# Side chains at the interface of a minibinder and a MarR family regulator

The target is a MarR family transcriptional regulator from Enterobacteriaceae.

Target sequence: MLDKLGLTYPQYLVMITLWNQDGRTVKELGGILFLESSTLTPLLKRLESAGLITRTRNPKDEREVLIHLTEKGDTLKIEASNITRCIVDTLGMDADAVADIKSSVDKIRDRLHRAQRPDN

Starting minibinder: SDEEDDEEEEELNKELRKILKVFEKISKLLGEKDMAKILKQAIDEGITFKEFKKGFLSGDPNSPLGKLIAAFNRLYPILDFLQ

Backbone model:
């Protein structure tokens, strides 16, 4: 499925994260995806070489690199959305089943993030 | 109260098991054998939300629980991307 996009799964994850919110730092992407810099940097270089992203210095903190989608990278989300929808269709999940799982994920994530606030 | 905390924990255990089962199926469909194995092992072992939370808070990606957290974090964005 992912080979139709020309992406490995780790590359697909990076792209999905940017399609949800562009302009993330390398550090933010690593934290979100639980990927070390040693794994993430080569992935980003390959995506940049493919013309899907750019890497620019953060004007507010020159030690940070910001990752932005190119026009080509942004346009790829259309085909990726079709593939993602195909995945859930193959699992036999209708819209209600997808919404139910998303609600379950939201509940788990909300409870985990509350646990990171030791002041309550 | 303790009873309300137990009910919430049991609800979270139920929600977590539902998620892990779906995520295992997604992982297998994507050909992600290592993630699928990690998810299946967690399902078979009956991982609780308390244990899952401990793995999340520790932040150690090399521990068994840390690997489970990594799989969760790598799969939920697929659902967010839908719609």
């Amino acid at each position: 499925m992912l080979d139709k996009l020309g992406l490995t799964y780790p590359q697909y994850l990076v792209m999905i994260t940017l399609w949800n919110q562009d302009g993330r730092t390398v550090k933010e992407l690593g934290g979100i995806l639980f990927l070390e810099s040693s794994t993430l940097t080569p992935l980003l270089k390959r995506l940049e070489s493919a013309g899907l992203i750019t890497r620019t210095r953060n004007p507010k903190d020159e030690r940070e690199v910001l990752i932005h989608l190119t026009e080509k990278g942004d346009t790829l989300k259309i085909e990726a959305s079709n593939i993602t929808r195909c995945i859930v269709d193959t699992l036999g999940m209708d819209a209600d089943a997808v919404a139910d799982i998303k609600s379950s994920v939201d509940k788990i994530r909300d409870r985990l993030h509350r646990a990171q606030r030791p002041d309550n | 109260s303790d009873e309300e905390d137990d009910e919430e924990e049991e609800e979270l255990n139920k929600e977590l098991r539902k998620i892990l089962k779906v995520f295992e199926k997604i992982s297998k469909l994507l050909g992600e054998k290592d993630m699928a194995k990690i998810l299946k092992q967690a399902i078979d072992e009956g991982i609780t939300f308390k244990e899952f939370k401990k793995g999340f808070l520790s932040g150690d990606p090399n521990s068994p629980l840390g690997k489970l957290i990594a799989a969760f974090n790598r799969l939920y964005p697929i659902l967010d991307f839908l719609q």

Every structure and binding outcome described here is computed, and none has been measured.

## Binder helices 3 and 4

The first mutant, F56Y with P77I, is probably a better binder than the starting design. On binder helix 3, Tyr56 keeps the ring against target Leu112 and Gln116 and adds a hydrogen bond to His113. On helix 4, Pro77 only grazes target Ile16, whereas Ile77 settles against Ile16 and Ile32. Isoleucine offers more nonpolar surface and suits a helix better than proline, though either mutation could supply the gain. Both are carried forward in what becomes the current lead.

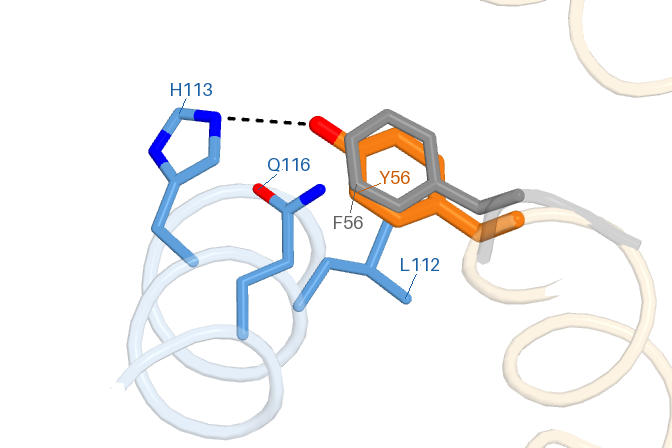
F56Y beside target Leu112, His113 and Gln116, with the old side chain in gray, the new one in orange and target residues in blue. Dashes in these pictures mark polar contacts in a single prediction; only those that persist from model to model count as bonds in the text.

With E32K, F49E, L79D and L82V, predicted binding deteriorates sharply versus the current lead. The mutant cannot be placed reliably on the target, so only the old contacts offer clues. In the lead, binder Phe49 lies against target Ile108, Arg111 and Leu112, and binder Leu79 against target Ile101 and Lys102. Burying carboxylates at these sites would plausibly be costly, because they must shed their water. The lead is unchanged.

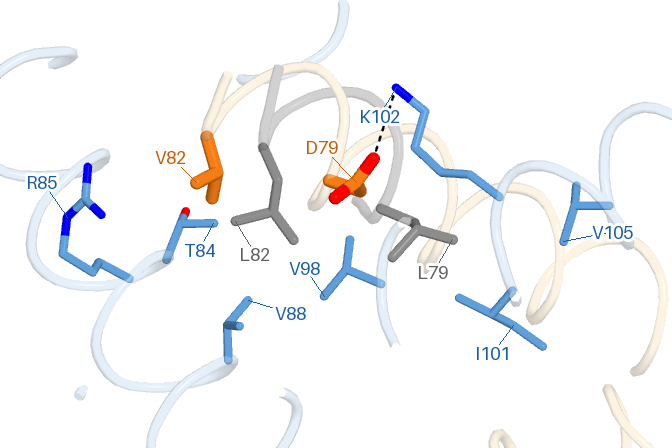
L82V and L79D among target Thr84, Val88, Ile101 and Lys102.

After M35W, L57V, L75A and I77F, modelled binding moves downward from the lead. Binder Trp35 loses methionine's contact with target Tyr9, and the shorter Val57 leaves target Ala115 and only brushes Gln116. Binder Phe77 keeps target Ile32 but trades Ile16 for the more polar Thr17 and Asn20. Position 75 has no consistent partner before or after. Several small packing losses may add up, and the mutations are dropped.

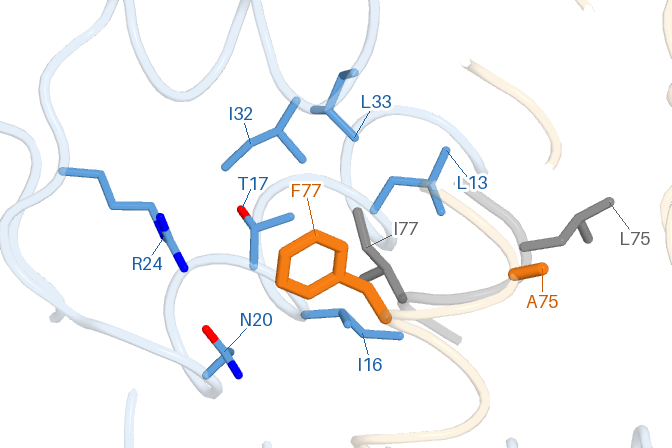
I77F and L75A, with target Ile16, Thr17, Asn20 and Ile32.

The predicted verdict on E32Q, K53E, Y56F and I78V is steady binding. Binder Lys53 sits near the like charge of target Arg111, and Glu53 turns that pairing into a salt bridge. However, Phe56 gives up the hydrogen bond to target His113, and Val78 keeps target Tyr12 while losing Tyr9 and Leu13. Binder Gln32 stays on Tyr9. These effects may cancel, or each may be small. The lead stays.

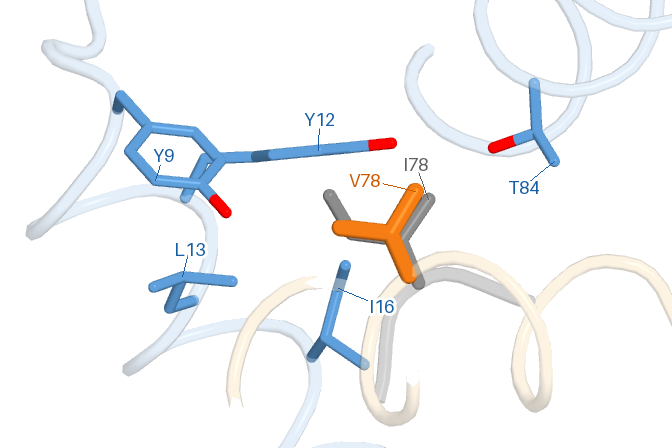
I78V near target Tyr9, Tyr12 and Leu13.

Carrying A70I and L75M, the binder is probably no different in strength from the current lead. Ile70 rests on target Phe34 as alanine does, while neighbouring binder Ile69 loses its contact with that ring. Met75 only skims target Tyr9. The added bulk seems to redistribute packing without adding much, and neither mutation is kept.

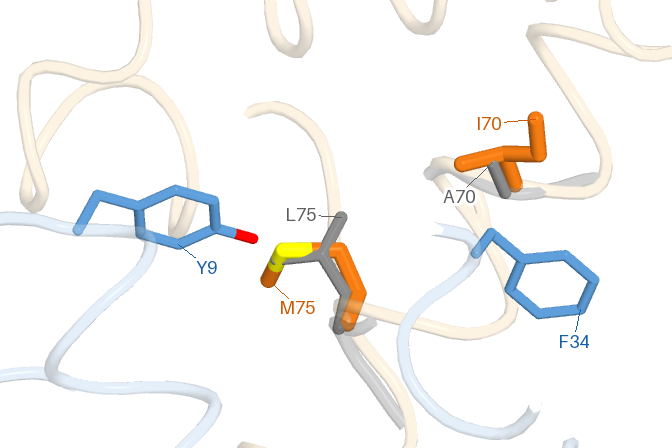
A70I and L75M, with target Phe34 and Tyr9.

## Binder helix 1 and the end of helix 4

Following K18R and L79E, the binder is expected to hold the target far less tightly than the lead does. On helix 1, Arg18 hydrogen-bonds to target Ser104 and the backbone of Asp100, but lacks lysine's salt bridge to Asp100 and contact with Ile101. Binder Glu79 also leaves target Ile101, lying against Lys102 and Val105 without forming a salt bridge. As with Asp79 earlier, a poorly compensated charge among nonpolar groups is a likely cost. The pair is set aside.

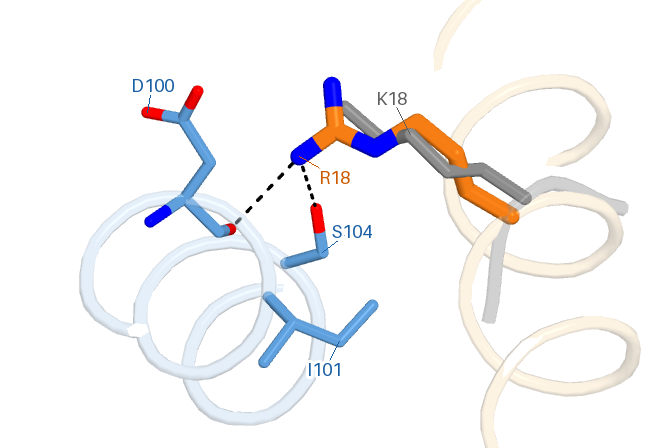
K18R beside target Asp100, Ile101 and Ser104.

K18R, L29Q, I78V and L82M together probably make a better binder than the lead. The flexible Met82 retains leucine's contacts with target Thr84 and Val88 and also reaches Ile87. This time Arg18 preserves lysine's interactions with target Asp100, Ile101 and Ser104, which points toward L79E as the previous mutant's problem. Gln29 covers target Ile87, Thr90 and Leu91 as leucine does, and Val78 retains only target Tyr12. Met82 is a plausible contributor, but its effect is not isolated. All four mutations join the current lead.

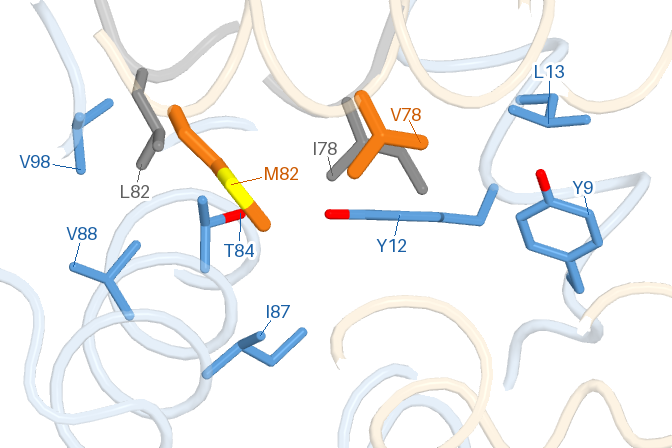
L82M and I78V, with target Tyr12, Thr84, Ile87 and Val88.

With K25L, M35W, F49L and I77T, computed binding deteriorates greatly versus this new lead. Binder Leu49 reaches target Ile108 but not Arg111 or Leu112, which the phenyl ring also covers. Thr77 holds target Ile16 and loses Ile32. Leu25 stays on target Leu91, and Trp35 adds target Leu13 to its Tyr9 contact, apparently too little to offset the thinner packing at 49 and 77. None is retained.

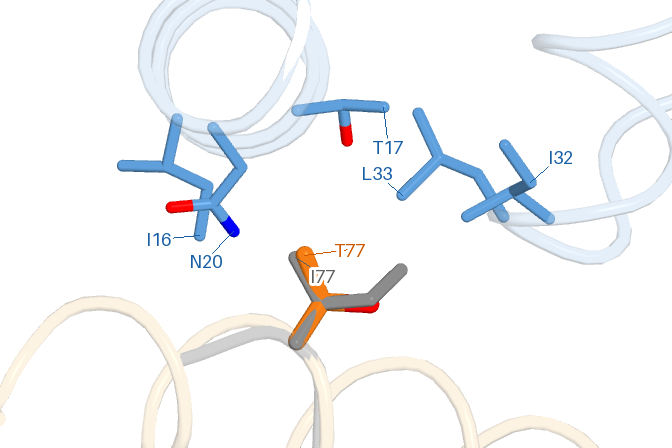
I77T near target Ile16, Thr17 and Ile32.

Per the model, binding after K25A and M82F moves neither up nor down. Binder Ala25 still meets target Leu91, suggesting that lysine's charged tip matters little there. Phe82 occupies the same target patch as methionine, formed by Thr84, Ile87 and Val88, so this site seems to accept large nonpolar groups of different shapes. The lead keeps Lys25 and Met82.

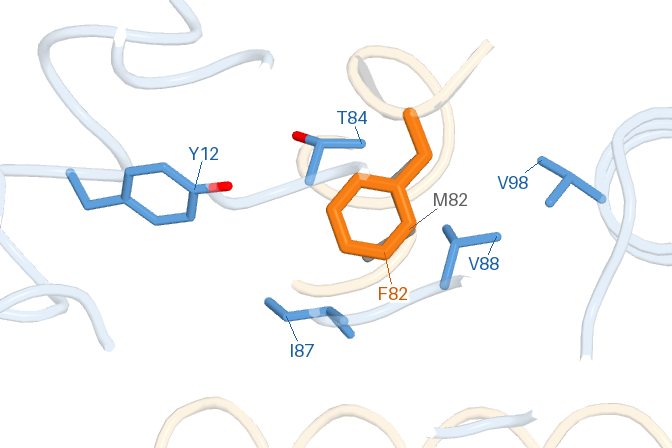
M82F beside target Thr84, Ile87 and Val88.

For F72E and M82T, the computed verdict is worsened binding. Binder Phe72 spreads over target Val105, Ile108 and Arg109, whereas Glu72 offers only a salt bridge to Arg109. The short Thr82 keeps target Thr84 and Val88 but misses Ile87. A new ion pair has to compete with water, and here it probably fails to repay the lost packing. Both mutations are discarded.

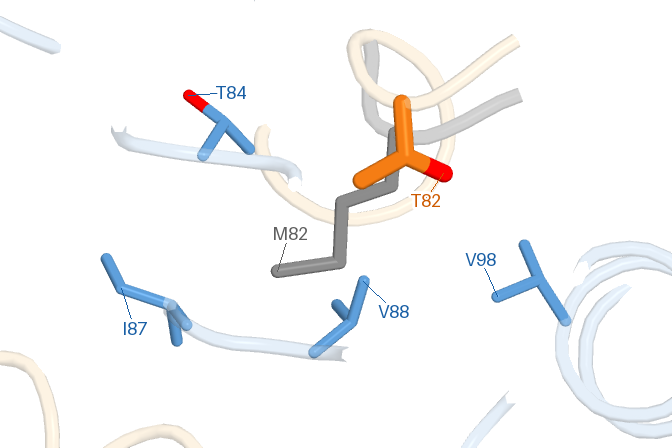
M82T with target Thr84, Ile87, Val88 and Val98.

Carrying L30I and I77L, the mutant probably binds about as well as the current lead. Binder Ile30 keeps target Leu2 and Tyr9 while releasing Tyr12 and Ile87, and Leu77 keeps target Ile32 while releasing Ile16. The contacts alone do not explain the even result, though both swaps preserve size and nonpolar character. The lead remains as it is.

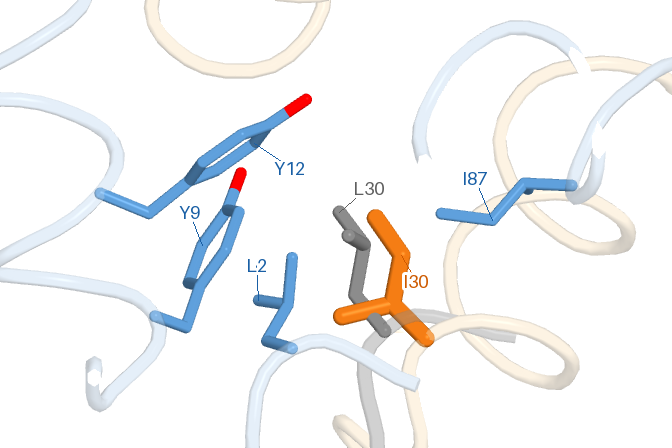
L30I among target Leu2, Tyr9, Tyr12 and Ile87.

Following E11W, L16K, R18I and M82L, the binder is predicted to bind much less tightly. Trp11 leans on target Lys107 but cannot form glutamate's salt bridge. Ile18 forfeits the salt bridge to target Asp100 and the hydrogen bond to Ser104, while Lys16 brings a charge near target Ile108. Leu82 exchanges target Ile87 for Arg85 and Val98. Since the earlier lead also has Leu82, the helix 1 changes look like the larger cost. The mutant is dropped.

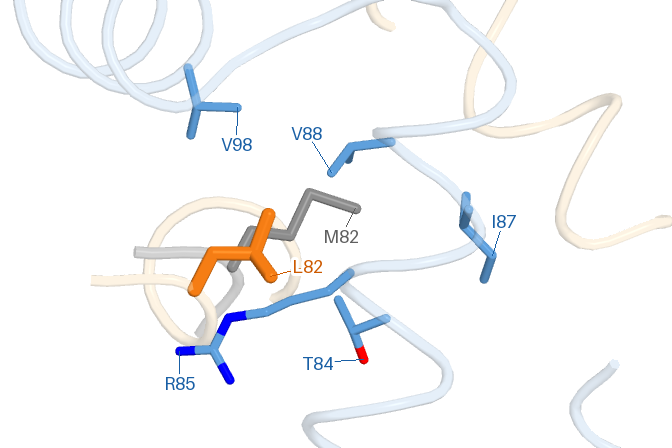
M82L near target Thr84, Arg85, Ile87, Val88 and Val98.

## Binder Arg74 and the aromatic side chains

F49I with R74I probably gives a far worse binder than the lead. Like leucine before it, Ile49 retains target Ile108 and loses Arg111 and Leu112. Binder Arg74 hydrogen-bonds to the backbone of target Leu33 and Phe34, where a helix gives way to a loop. Ile74 still touches target Leu13, but its side chain has no donor for those bonds. Either loss could dominate, and neither mutation is kept.

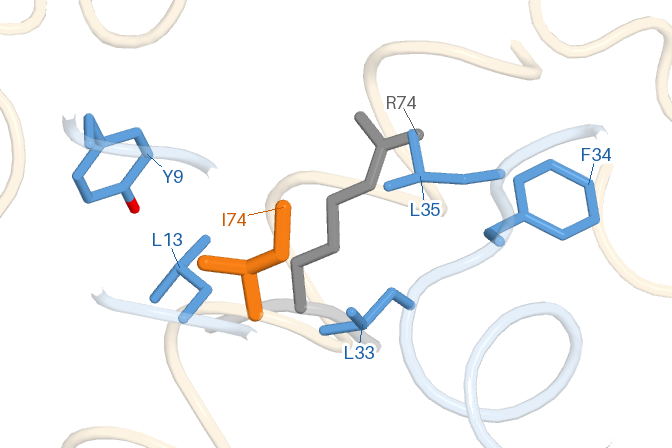
R74I beside target Leu13, Leu33 and Phe34.

With L12Y, F23I, L30F and F81E, predicted binding falls steeply from the current lead. Binder Phe81 sits in a target pocket lined by Ile16, Trp19, Lys77, Ala80, Ser81 and Thr84. Glu81 touches Ile16 and hydrogen-bonds to Thr84, leaving much of that lining uncovered. Ile23 loses target Val105, Phe30 swaps target Tyr12 for Met1, and binder Tyr12 gains target Lys107 and Ile108. The vacated pocket is a likely cause, and the lead stands.

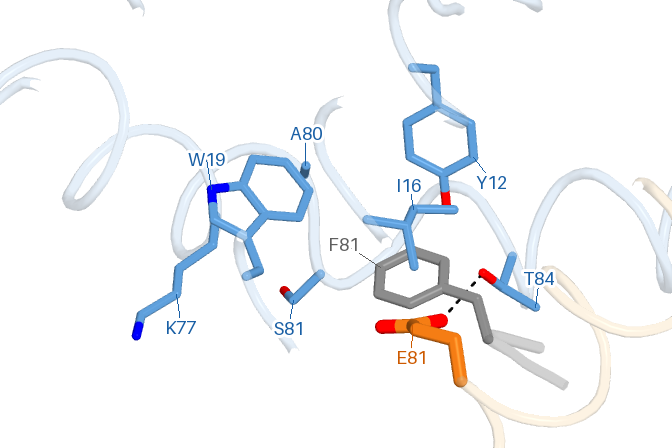
F81E among target Ile16, Trp19, Lys77, Ala80, Ser81 and Thr84.

After R18Q, Y56F, L57I and R74M, the model puts binding below that of the lead. Met74 lies against target Tyr9 and Leu13 but, like isoleucine, cannot replace arginine's hydrogen bonds to the target backbone. Gln18 loses the polar links to target Asp100 and Ser104. On helix 3, Phe56 keeps its packing, while Ile57 draws back from target Ala115 and Gln116. Losing the arginines plausibly matters most, and the mutations are left behind.

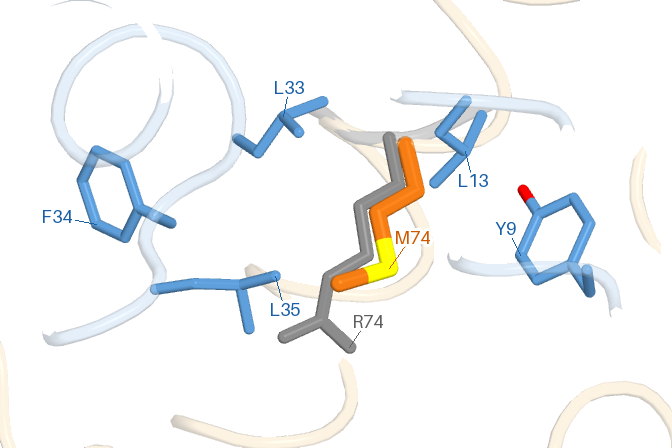
R74M with target Tyr9, Leu13, Leu33 and Phe34.

The modelled verdict on L57V and I77T is weaker binding. Binder Val57 loses target Gln116 and scarcely reaches Ala115. Thr77 stays on target Ile16 and picks up Thr17 and Leu33, but again loses Ile32, which both isoleucine and leucine reach. Shorter reach at 57 and a hydroxyl in a largely nonpolar site at 77 may each contribute. The lead keeps Leu57 and Ile77.

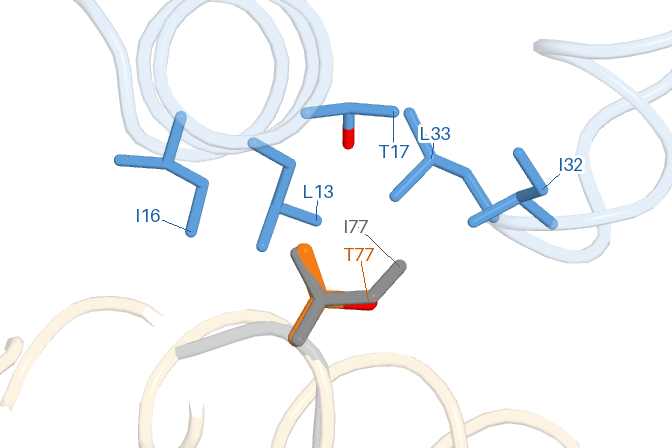
I77T beside target Ile16, Thr17, Ile32 and Leu33.

Carrying A70W and Y76E, the mutant is probably a weaker binder than the current lead. Binder Tyr76 lies along target Lys102, Val105 and Arg109 and hydrogen-bonds to Asp106. Glu76 keeps Val105 and forms salt bridges with Lys102 and Arg109, but brings its charge close to Asp106. Repulsion and the missing ring may outweigh the new pairings. Trp70 finds no partner beyond target Phe34, and neither mutation is adopted.

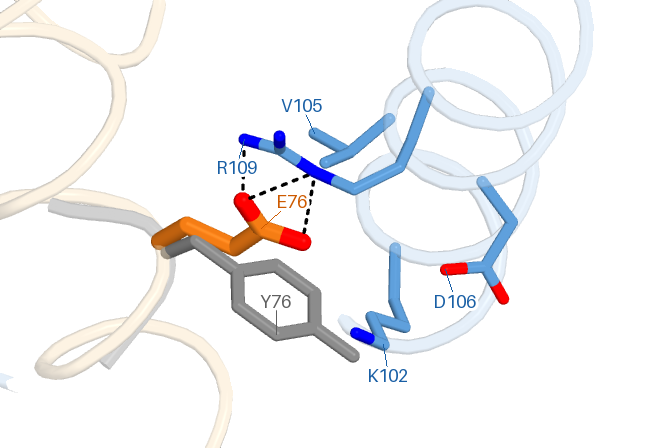
Y76E among target Lys102, Val105, Asp106 and Arg109.

Following L12Y, R18I, E32I and F49K, the binder is expected to bind far more weakly. Lys49 makes no lasting contact with the target, abandoning the patch around Ile108 and Leu112. Ile18 again lacks the links to target Asp100 and Ser104. Binder position 12 shifts from target Arg111 to Ile108, and binder Ile32 stays on target Tyr9. The changes at 18 and 49 are the likeliest causes, and the lead is unchanged.

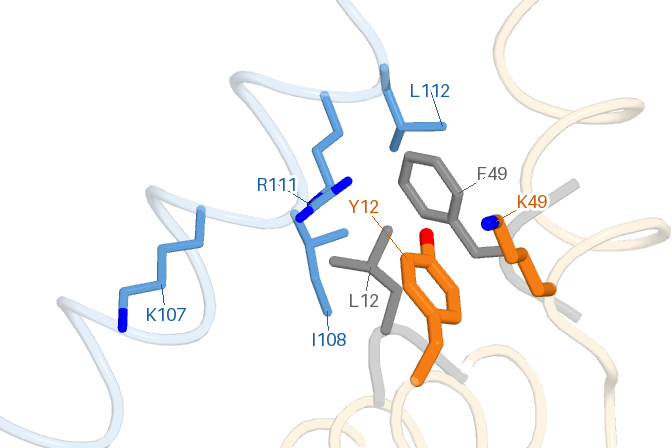
L12Y and F49K, with target Lys107, Ile108, Arg111 and Leu112.

F49Y, L79I, F81L and Q83M probably yield a much worse binder than the lead. Leu81 touches only Ile16 in the target pocket, suggesting that nonpolar character alone cannot replace the ring. Tyr49 loses target Ile108, and Ile79 loses target Val105. Met83 gains target Val98 and Ala99 but gives up a hydrogen bond to Lys102. Even conservative swaps can apparently add up to a poor fit, and these are not kept.

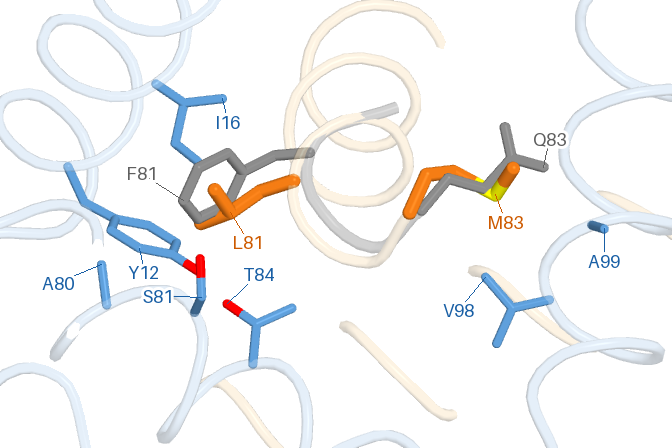
F81L and Q83M, with target Ile16, Ala80, Thr84, Val98 and Ala99.

## The whole interface

The best design overall carries K18R, L29Q, F56Y, P77I, I78V and L82M. It is predicted to bind far better than the starting design, and its interface is modelled with confidence.

Final sequence: SDEEDDEEEEELNKELRRILKVFEKISKQLGEKDMAKILKQAIDEGITFKEFKKGYLSGDPNSPLGKLIAAFNRLYIVLDFMQ

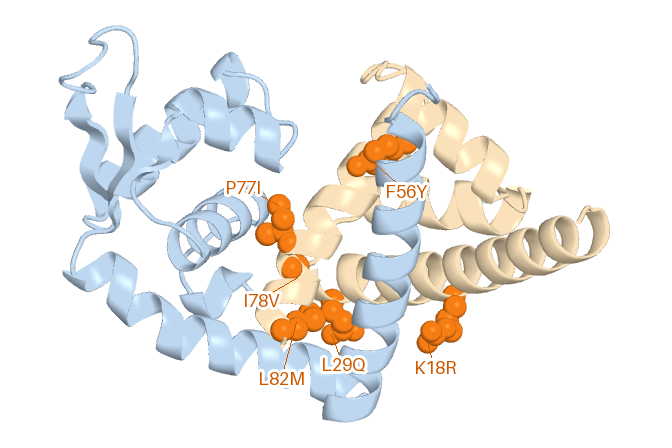
The final complex, with the target in pale blue, the binder in pale orange and side chains that differ from the start as orange spheres.

The predictions favor a binder that covers this target's nonpolar patches with well-fitted rings, though each preference is inferred from mutations made in groups. Binder Phe49 and Phe72 cover the target helix from Val105 to Leu112, Tyr76 combines packing with a hydrogen bond to target Asp106, and Phe81 fills the pocket by target Ile16 and Trp19. Around them, the favored binder residues are leucine at 57 and 79, isoleucine or leucine at 77, and methionine or phenylalanine at 82.

Among polar contacts, the predictions favor a long basic side chain at binder position 18 for target Asp100 and Ser104, Arg74 for the backbone of target Leu33 and Phe34, and probably Glu11 opposite target Lys107. Binder positions 25, 30, 32, 53, 56 and 70 appear to tolerate some change.

The predictions disfavor replacing binder Phe49 or Phe81, putting acids at 72, 76 or 79, placing threonine at 77, and removing the basic groups at 18 and 74. On this surface, a new salt bridge is not expected to make up for the packing of a lost ring.